Engineer: The target is thioredoxin from Candidatus Parvarchaeota: MAENLDESTFHQTLKDTDLALVDFWAEWCMPCKMLEPVLAEVEKEMSGKLKFFRLNVDENPNIASEYGIEGIPTLIVFKQGKPLNAIVGFRPKAQLEKDINESIN

The starting minibinder is: MDEEMLREYDELVRRVERFARRNGASDDEIRRFMRIMLGRGQRIILEDYLREYPPDRRRRKFEEFLRLHEEFLYRRFARRR

Structure prediction before any mutation:
């Protein structure tokens, strides 16, 4: 399972990471739970290209507000702390991999 | 989603809100929940989910979605004993 970030670790961790994907989620979000196994498979195949993190929007409302999270799940791809692209809503594995590759290339 | 589905979805969210308040959820937690669940982004996500199904199955899939989501949300907000 990808590491959960919080208000104290979010910005520094992403600044220190070349390419990262952050999964914005909440415990009450059923599609977020459905996405977890898909992300685990994608991470196994793509961890050499980018690092995977999670951010719980209930526990970290200021971070969620900073990035304008209006629906979950939302995945944001970051490069050295800068957001490159957002993937909103559930995606099956193949589509998610395609979307991530398009964001980093 | 047609207007009837939107009203049903909104009613589900408001039933969960009332349940959560009775079970001790904080005002801030409820505010964040309501903002996301009744917001445009979450409705778009639901619409995209339904578009994966043929039009003649969407009402049934929507009703299934509502039932499972409501059950999940009640468990999320139930007080632990």
């Amino acid at each position: 399972m990808a590491e959960n970030l919080d208000e104290s670790t979010f910005h520094q961790t992403l600044k220190d990471t070349d390419l990262a994907l952050v999964d914005f989620w909440a415990e009450w979000c059923m599609p977020c739970k459905m996405l977890e196994p898909v992300l685990a498979e994608v991470e196994k195949e793509m961890s050499g290209k980018l690092k995977f993190f999670r951010l719980n929007v209930d526990e970290n409302p200021n971070i969620a507000s900073e990035y304008g999270i209006e629906g979950i799940p939302t995945l944001i791809v970051f490069k050295q702390g800068k957001p490159l692209n957002a993937i909103v809503g559930f995606r099956p594995k193949a589509q998610l991999e395609k979307d991530i590759n398009e964001s980093i290339n | 989603m047609d207007e009837e589905m939107l009203r049903e979805y909104d009613e589900l969210v408001r039933r969960v809100e009332r349940f959560a308040r009775r079970n001790g959820a904080s005002d801030d937690e409820i505010r964040r929940f309501m903002r996301i669940m009744l917001g445009r982004g979450q409705r778009i996500i639901l619409e995209d989910y339904l578009r994966e199904y043929p039009p003649d199955r969407r009402r049934r899939k929507f009703e299934e979605f509502l039932r499972l989501h409501e059950e999940f949300l009640y468990r999320r907000f139930a007080r632990r004993r």

Analyst: Every structure and effect here comes from computational prediction, with nothing measured in a lab.

Engineer: The first round is I36L/M37V/F72H. All three original residues touch target W28, and F72 also meets target E27, M30 and K33. What is your verdict?

Analyst: Very favourable; predicted binding rises sharply, making this the template, our running best. The pose shifts: L36 reaches target V57, I69 and G71, V37 stays on W28, and H72 hydrogen-bonds to target W28 and D58. Broader packing may help, but no single mutation can be credited.

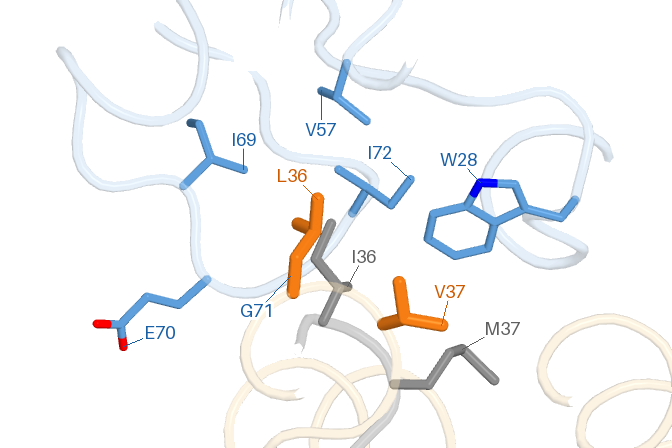
I36L/M37V near target W28, V57, I69 and G71, with old side chains gray, new ones orange and target residues blue. The close-ups each come from a single predicted structure, whose polar contacts are dashed; the text goes by what most predictions agree on, which may be fewer bonds.

Engineer: R35->A removes a salt bridge to target E70. How does it fare?

Analyst: About equally in the prediction, so the template stays. Alanine only grazes E70, suggesting that the bridge adds little, as is common where water competes for charges.

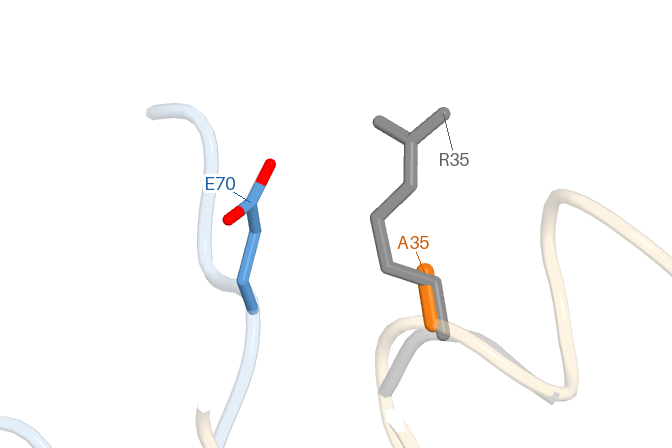
R35->A beside target E70.

Engineer: L36 rests on target V57, I69 and G71, Q42 hydrogen-bonds to the target's I72 backbone, and I45 sits among target P31, G71, I72, V88 and G89. Does L36T/Q42T/I45W improve affinity?

Analyst: No, predicted affinity is far poorer, and it is dropped. No reliable pose emerges, so contacts cannot explain it. The threonines may be too short, or tryptophan too bulky.

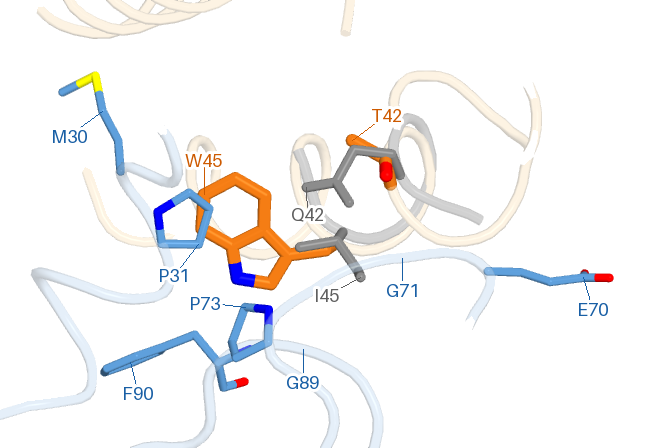
I45W/Q42T overlaid on the earlier pose, near target P31, G71, P73 and G89.

Engineer: Y49, on helix 3, covers target M30, P31 and M34, while E64 touches M30. Your verdict on Y49E/E64R?

Analyst: Very unfavourable; modelled binding falls steeply, so the template stands. E49 keeps only P31, R64 hardly reaches M30, and binder E52 leaves target M34 and F90. Charge probably substitutes poorly for a ring on this nonpolar patch.

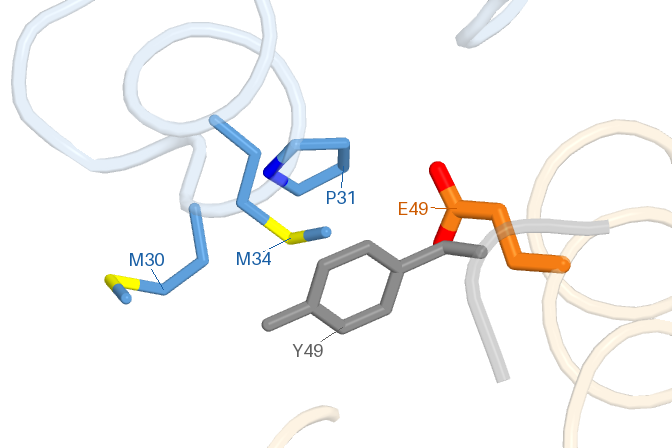
Y49->E beside target M30, P31 and M34.

Engineer: Also on helix 3, G41 skims target E70 and G71, and E52 contacts target M34 and F90. How does G41T/E52Y fare?

Analyst: It is predicted to fare better and becomes the template. T41 settles against E70 and G71, and Y52 against target F90 and P92. Threonine may fill a gap and tyrosine may suit those rings; either could supply the gain.

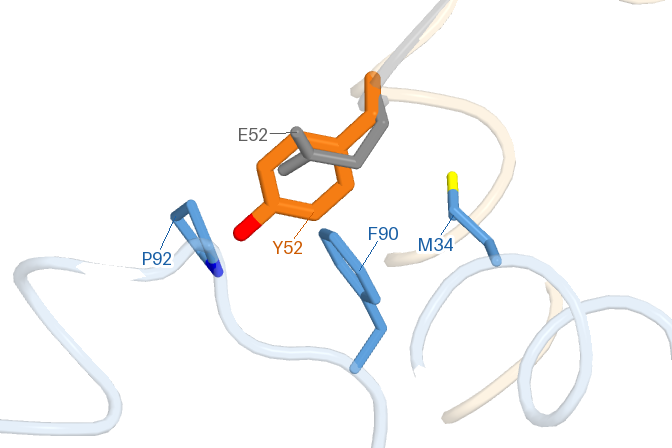
E52->Y with target M34, F90 and P92.

Engineer: Does Y49->I, replacing the ring over target M30, P31 and M34, give better affinity?

Analyst: No, computed affinity is poorer, so Y49 stays. Isoleucine contacts target P31, M34 and F90 but loses M30. Being hydrophobic seems insufficient here without the ring's reach.

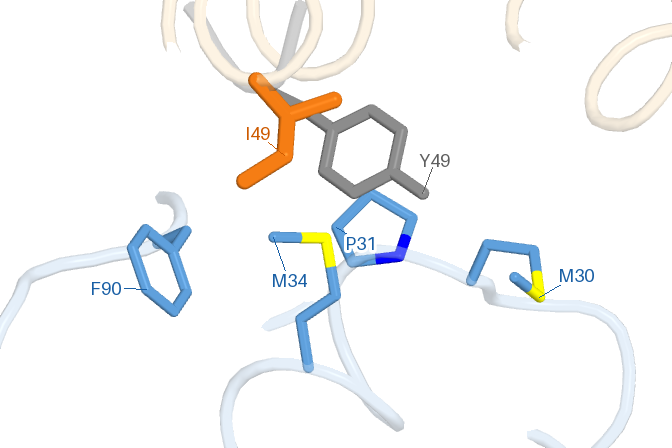
Y49->I among target M30, P31, M34 and F90.

Engineer: L36 lies against target V57 and I69 through G71, loop residue Y53 against target M34, and E64 and L68 against target M30. How would you judge L36Y/Y53I/E64K/L68F?

Analyst: Strongly unfavourable for predicted binding, and none is kept. Y36 and F68 both reach target W28, but binder H72 loses its hydrogen bond there, and I53 has no stable contact. The added rings may crowd W28.

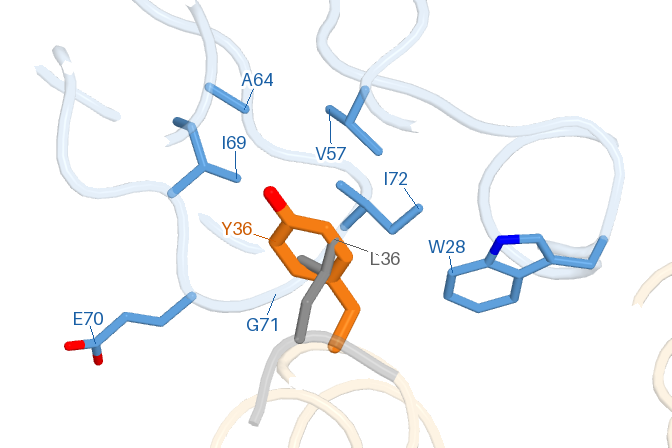
L36->Y near target W28, V57, I69 and E70.

Engineer: L36F/V37M/I45T changes that same leucine, the valine on target W28, and the isoleucine amid target P31, I72 and V88. How does it compare?

Analyst: It fares far worse computationally, leaving the template unchanged. Without a dependable pose, I can only suspect crowding at 36 or lost hydrophobic packing at 45.

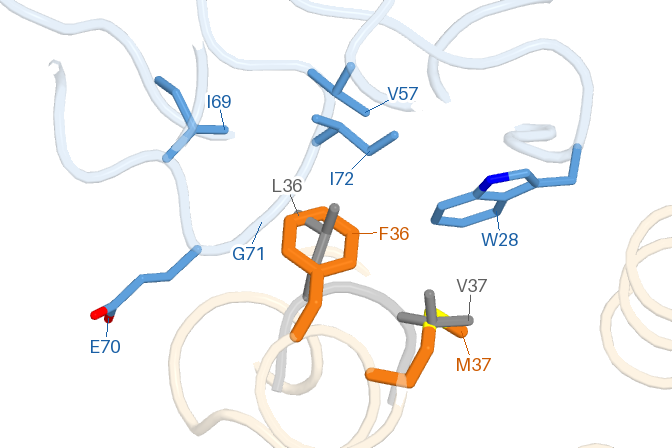
L36F/V37M with target W28, V57 and I69.

Engineer: H69, on helix 4, leans on target W28. Does H69->N raise affinity?

Analyst: Yes, predicted affinity is better, and N69 joins the template. It still touches W28, which binder L36 now reaches too. The smaller side chain may let the helices settle around the tryptophan.

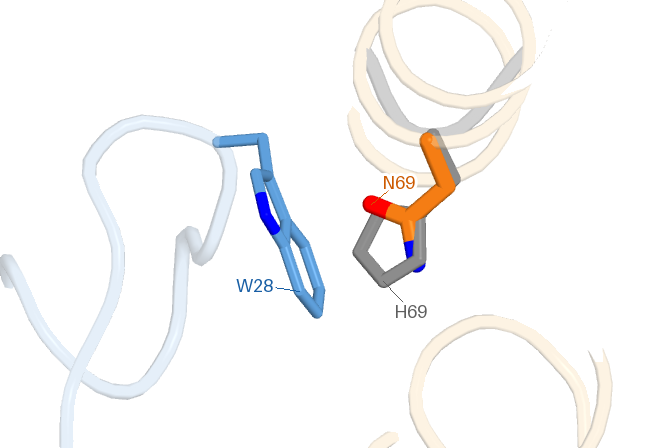
H69->N beside target W28.

Engineer: F33 has no lasting target contact, Y53 meets target M34, and L68 sits on target M30, which K61 only brushes. What is the verdict on F33E/Y53F/K61A/L68G?

Analyst: Favourable; expected binding goes up, and all four carry forward. F53 keeps M34, E33 and A61 make no steady contact, G68 grazes target W28, and binder E64 loosens from M30. These contacts do not explain the gain.

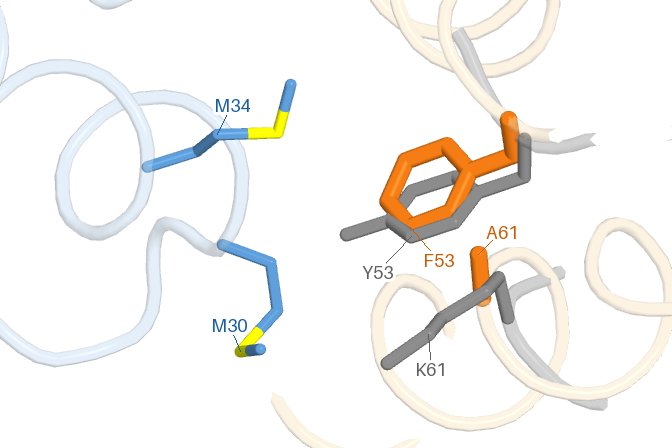
Y53F/K61A with target M30 and M34.

Engineer: T41 touches target E70 and G71, Y49 covers target M30, P31 and M34, and Y52 meets target F90 and P92. How does T41V/Y49F/Y52F fare?

Analyst: About equally, by prediction, so the template holds. All three keep those partners, and F49 adds F90. Each mutation removes a hydroxyl while roughly preserving shape, so packing is probably what counts here.

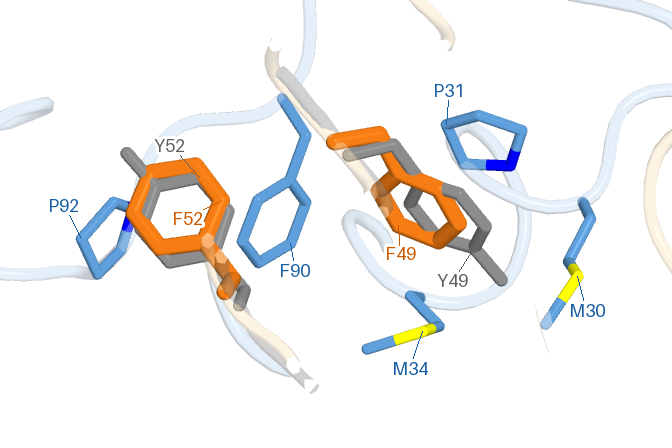
Y49F/Y52F near target M30, P31, M34, F90 and P92.

Engineer: L36 spans target W28, V57 and I69 through G71, Q42 bonds to the target backbone, F65 touches target P31, and N69 touches W28. Does L36H/Q42N/F65M/N69E improve affinity?

Analyst: No, modelled affinity is far poorer, and it is discarded. H36 retains only W28, N42 loses the hydrogen bond, M65 moves to target M30, and E69 stays on W28. Histidine may be too polar and asparagine too short, though neither is tested alone.

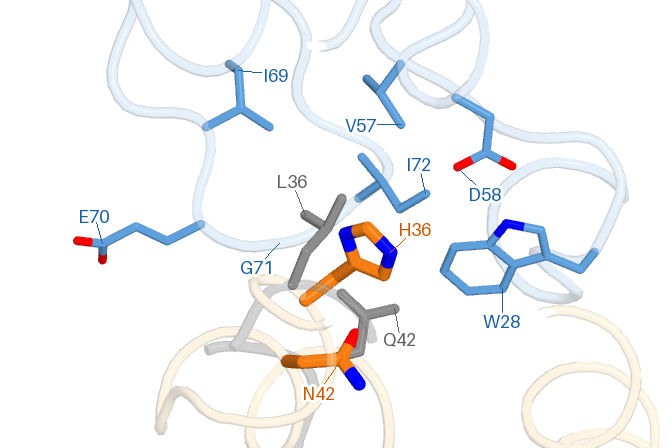
L36H/Q42N with target W28, V57, I69 and I72.

Engineer: Q42 bonds to target I72, I45 nestles between target P31, G71, I72, V88 and G89, Y52 covers target F90 and P92, and E64 skims target M30. Your verdict on Q42R/I45L/Y52E/E64K?

Analyst: Very unfavourable; predicted binding drops far below the template, which stays. R42 disengages, L45 keeps only G71 and V88, and E52 trades P92 for target M34. K64 meets M30 and binder D48 forms a salt bridge with target R91, apparently too little to offset those losses.

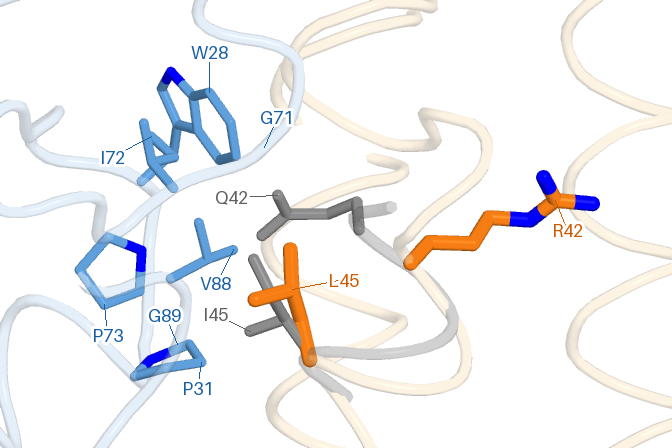
I45L/Q42R among target P31, G71, I72, V88 and G89.

Engineer: V37 and H72 both contact target W28, with Q42 on target I72 and Y52 on target F90 and P92. How does V37W/Q42G/Y52E/H72L fare?

Analyst: Far worse in the prediction, and it is set aside. There is no trustworthy pose to interpret, but glycine and leucine cannot make the side-chain hydrogen bonds of Q42 and H72, which may contribute.

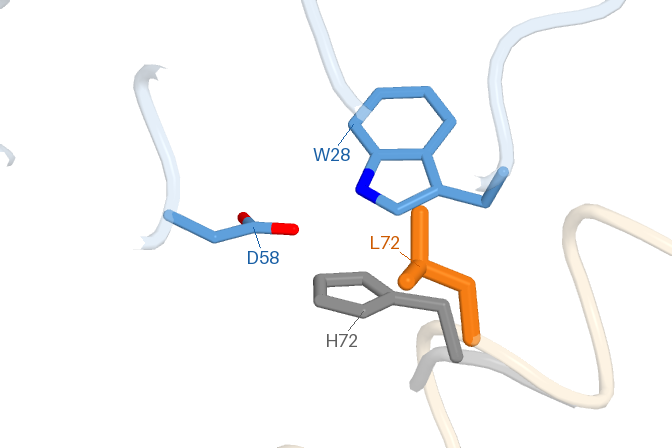
H72->L beside target W28 and D58.

Engineer: On helix 4, E64 scarcely reaches target M30, and G68 just brushes target W28. Does E64D/G68T give better affinity?

Analyst: No, expected affinity is about equal, so the template remains. D64 stays marginal, while T68 touches W28 and M30 and hydrogen-bonds to the W28 backbone. Extra contacts here seem to add little.

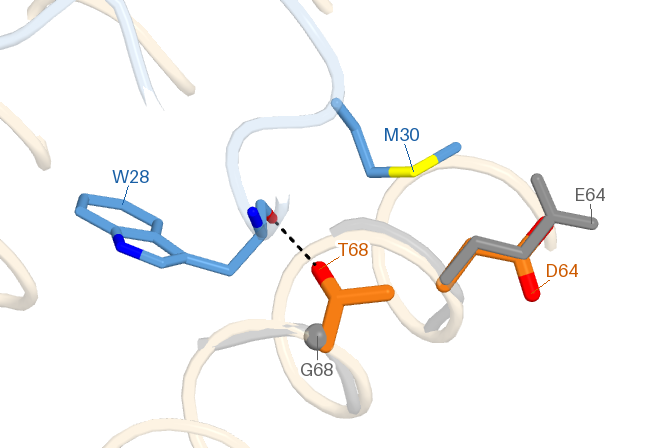
G68T/E64D with target W28 and M30.

Engineer: H72 rests against target W28 and hydrogen-bonds to it. What verdict would you give H72->R?

Analyst: Neutral; predicted binding is flat, and H72 stays. Arginine still touches W28 and swaps the hydrogen bond for a salt bridge to target D58, while binder L36 loses target W28, V57 and E70. Gains and losses may cancel.

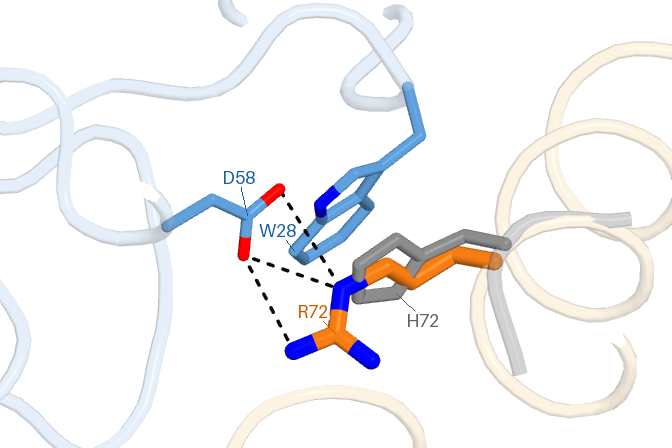
H72->R beside target W28 and D58.

Engineer: Which design is best overall?

Analyst: The one combining I36L/M37V/F72H, G41T/E52Y, H69->N and F33E/Y53F/K61A/L68G. It has a confidently modelled interface and is predicted to bind far better than the start: MDEEMLREYDELVRRVERFARRNGASDDEIRREMRLVLGRTQRIILEDYLRYFPPDRRRRAFEEFLRGNEEHLYRRFARRR

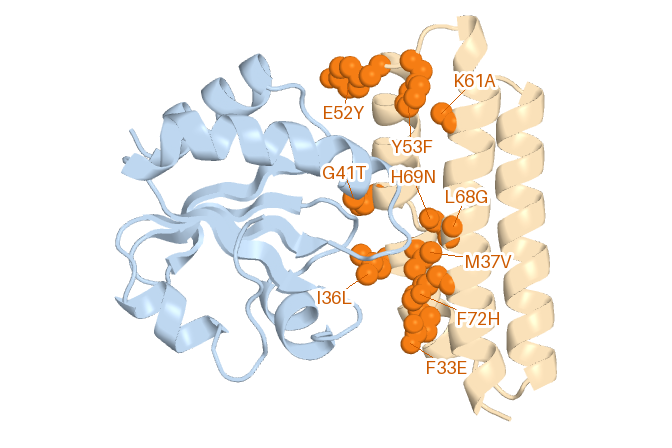
The final complex, with the target pale blue, the binder pale orange and side chains differing from the start as orange spheres.

Engineer: What does this target want from a binder?

Analyst: The predictions favour closely fitted nonpolar packing around a backbone hydrogen bond. Binder L36 covers target V57 and I69, I45 fits between target P31, I72 and V88, and Q42 bonds to the I72 backbone. Every variant replacing any of these three does far worse, though always with several mutations together.

Around them, the predictions favour aromatic rings at binder 49 and 52, facing target M30, P31, M34, F90 and P92, and threonine or valine at 41. Target W28 appears well served by binder V37, a small polar N69, and histidine or arginine at 72.

They argue against variants that put glutamate at 49 or 52, put rings or polar groups at 36, or reshape 42 and 45. Salt bridges and extra contacts at the edge bring little predicted benefit.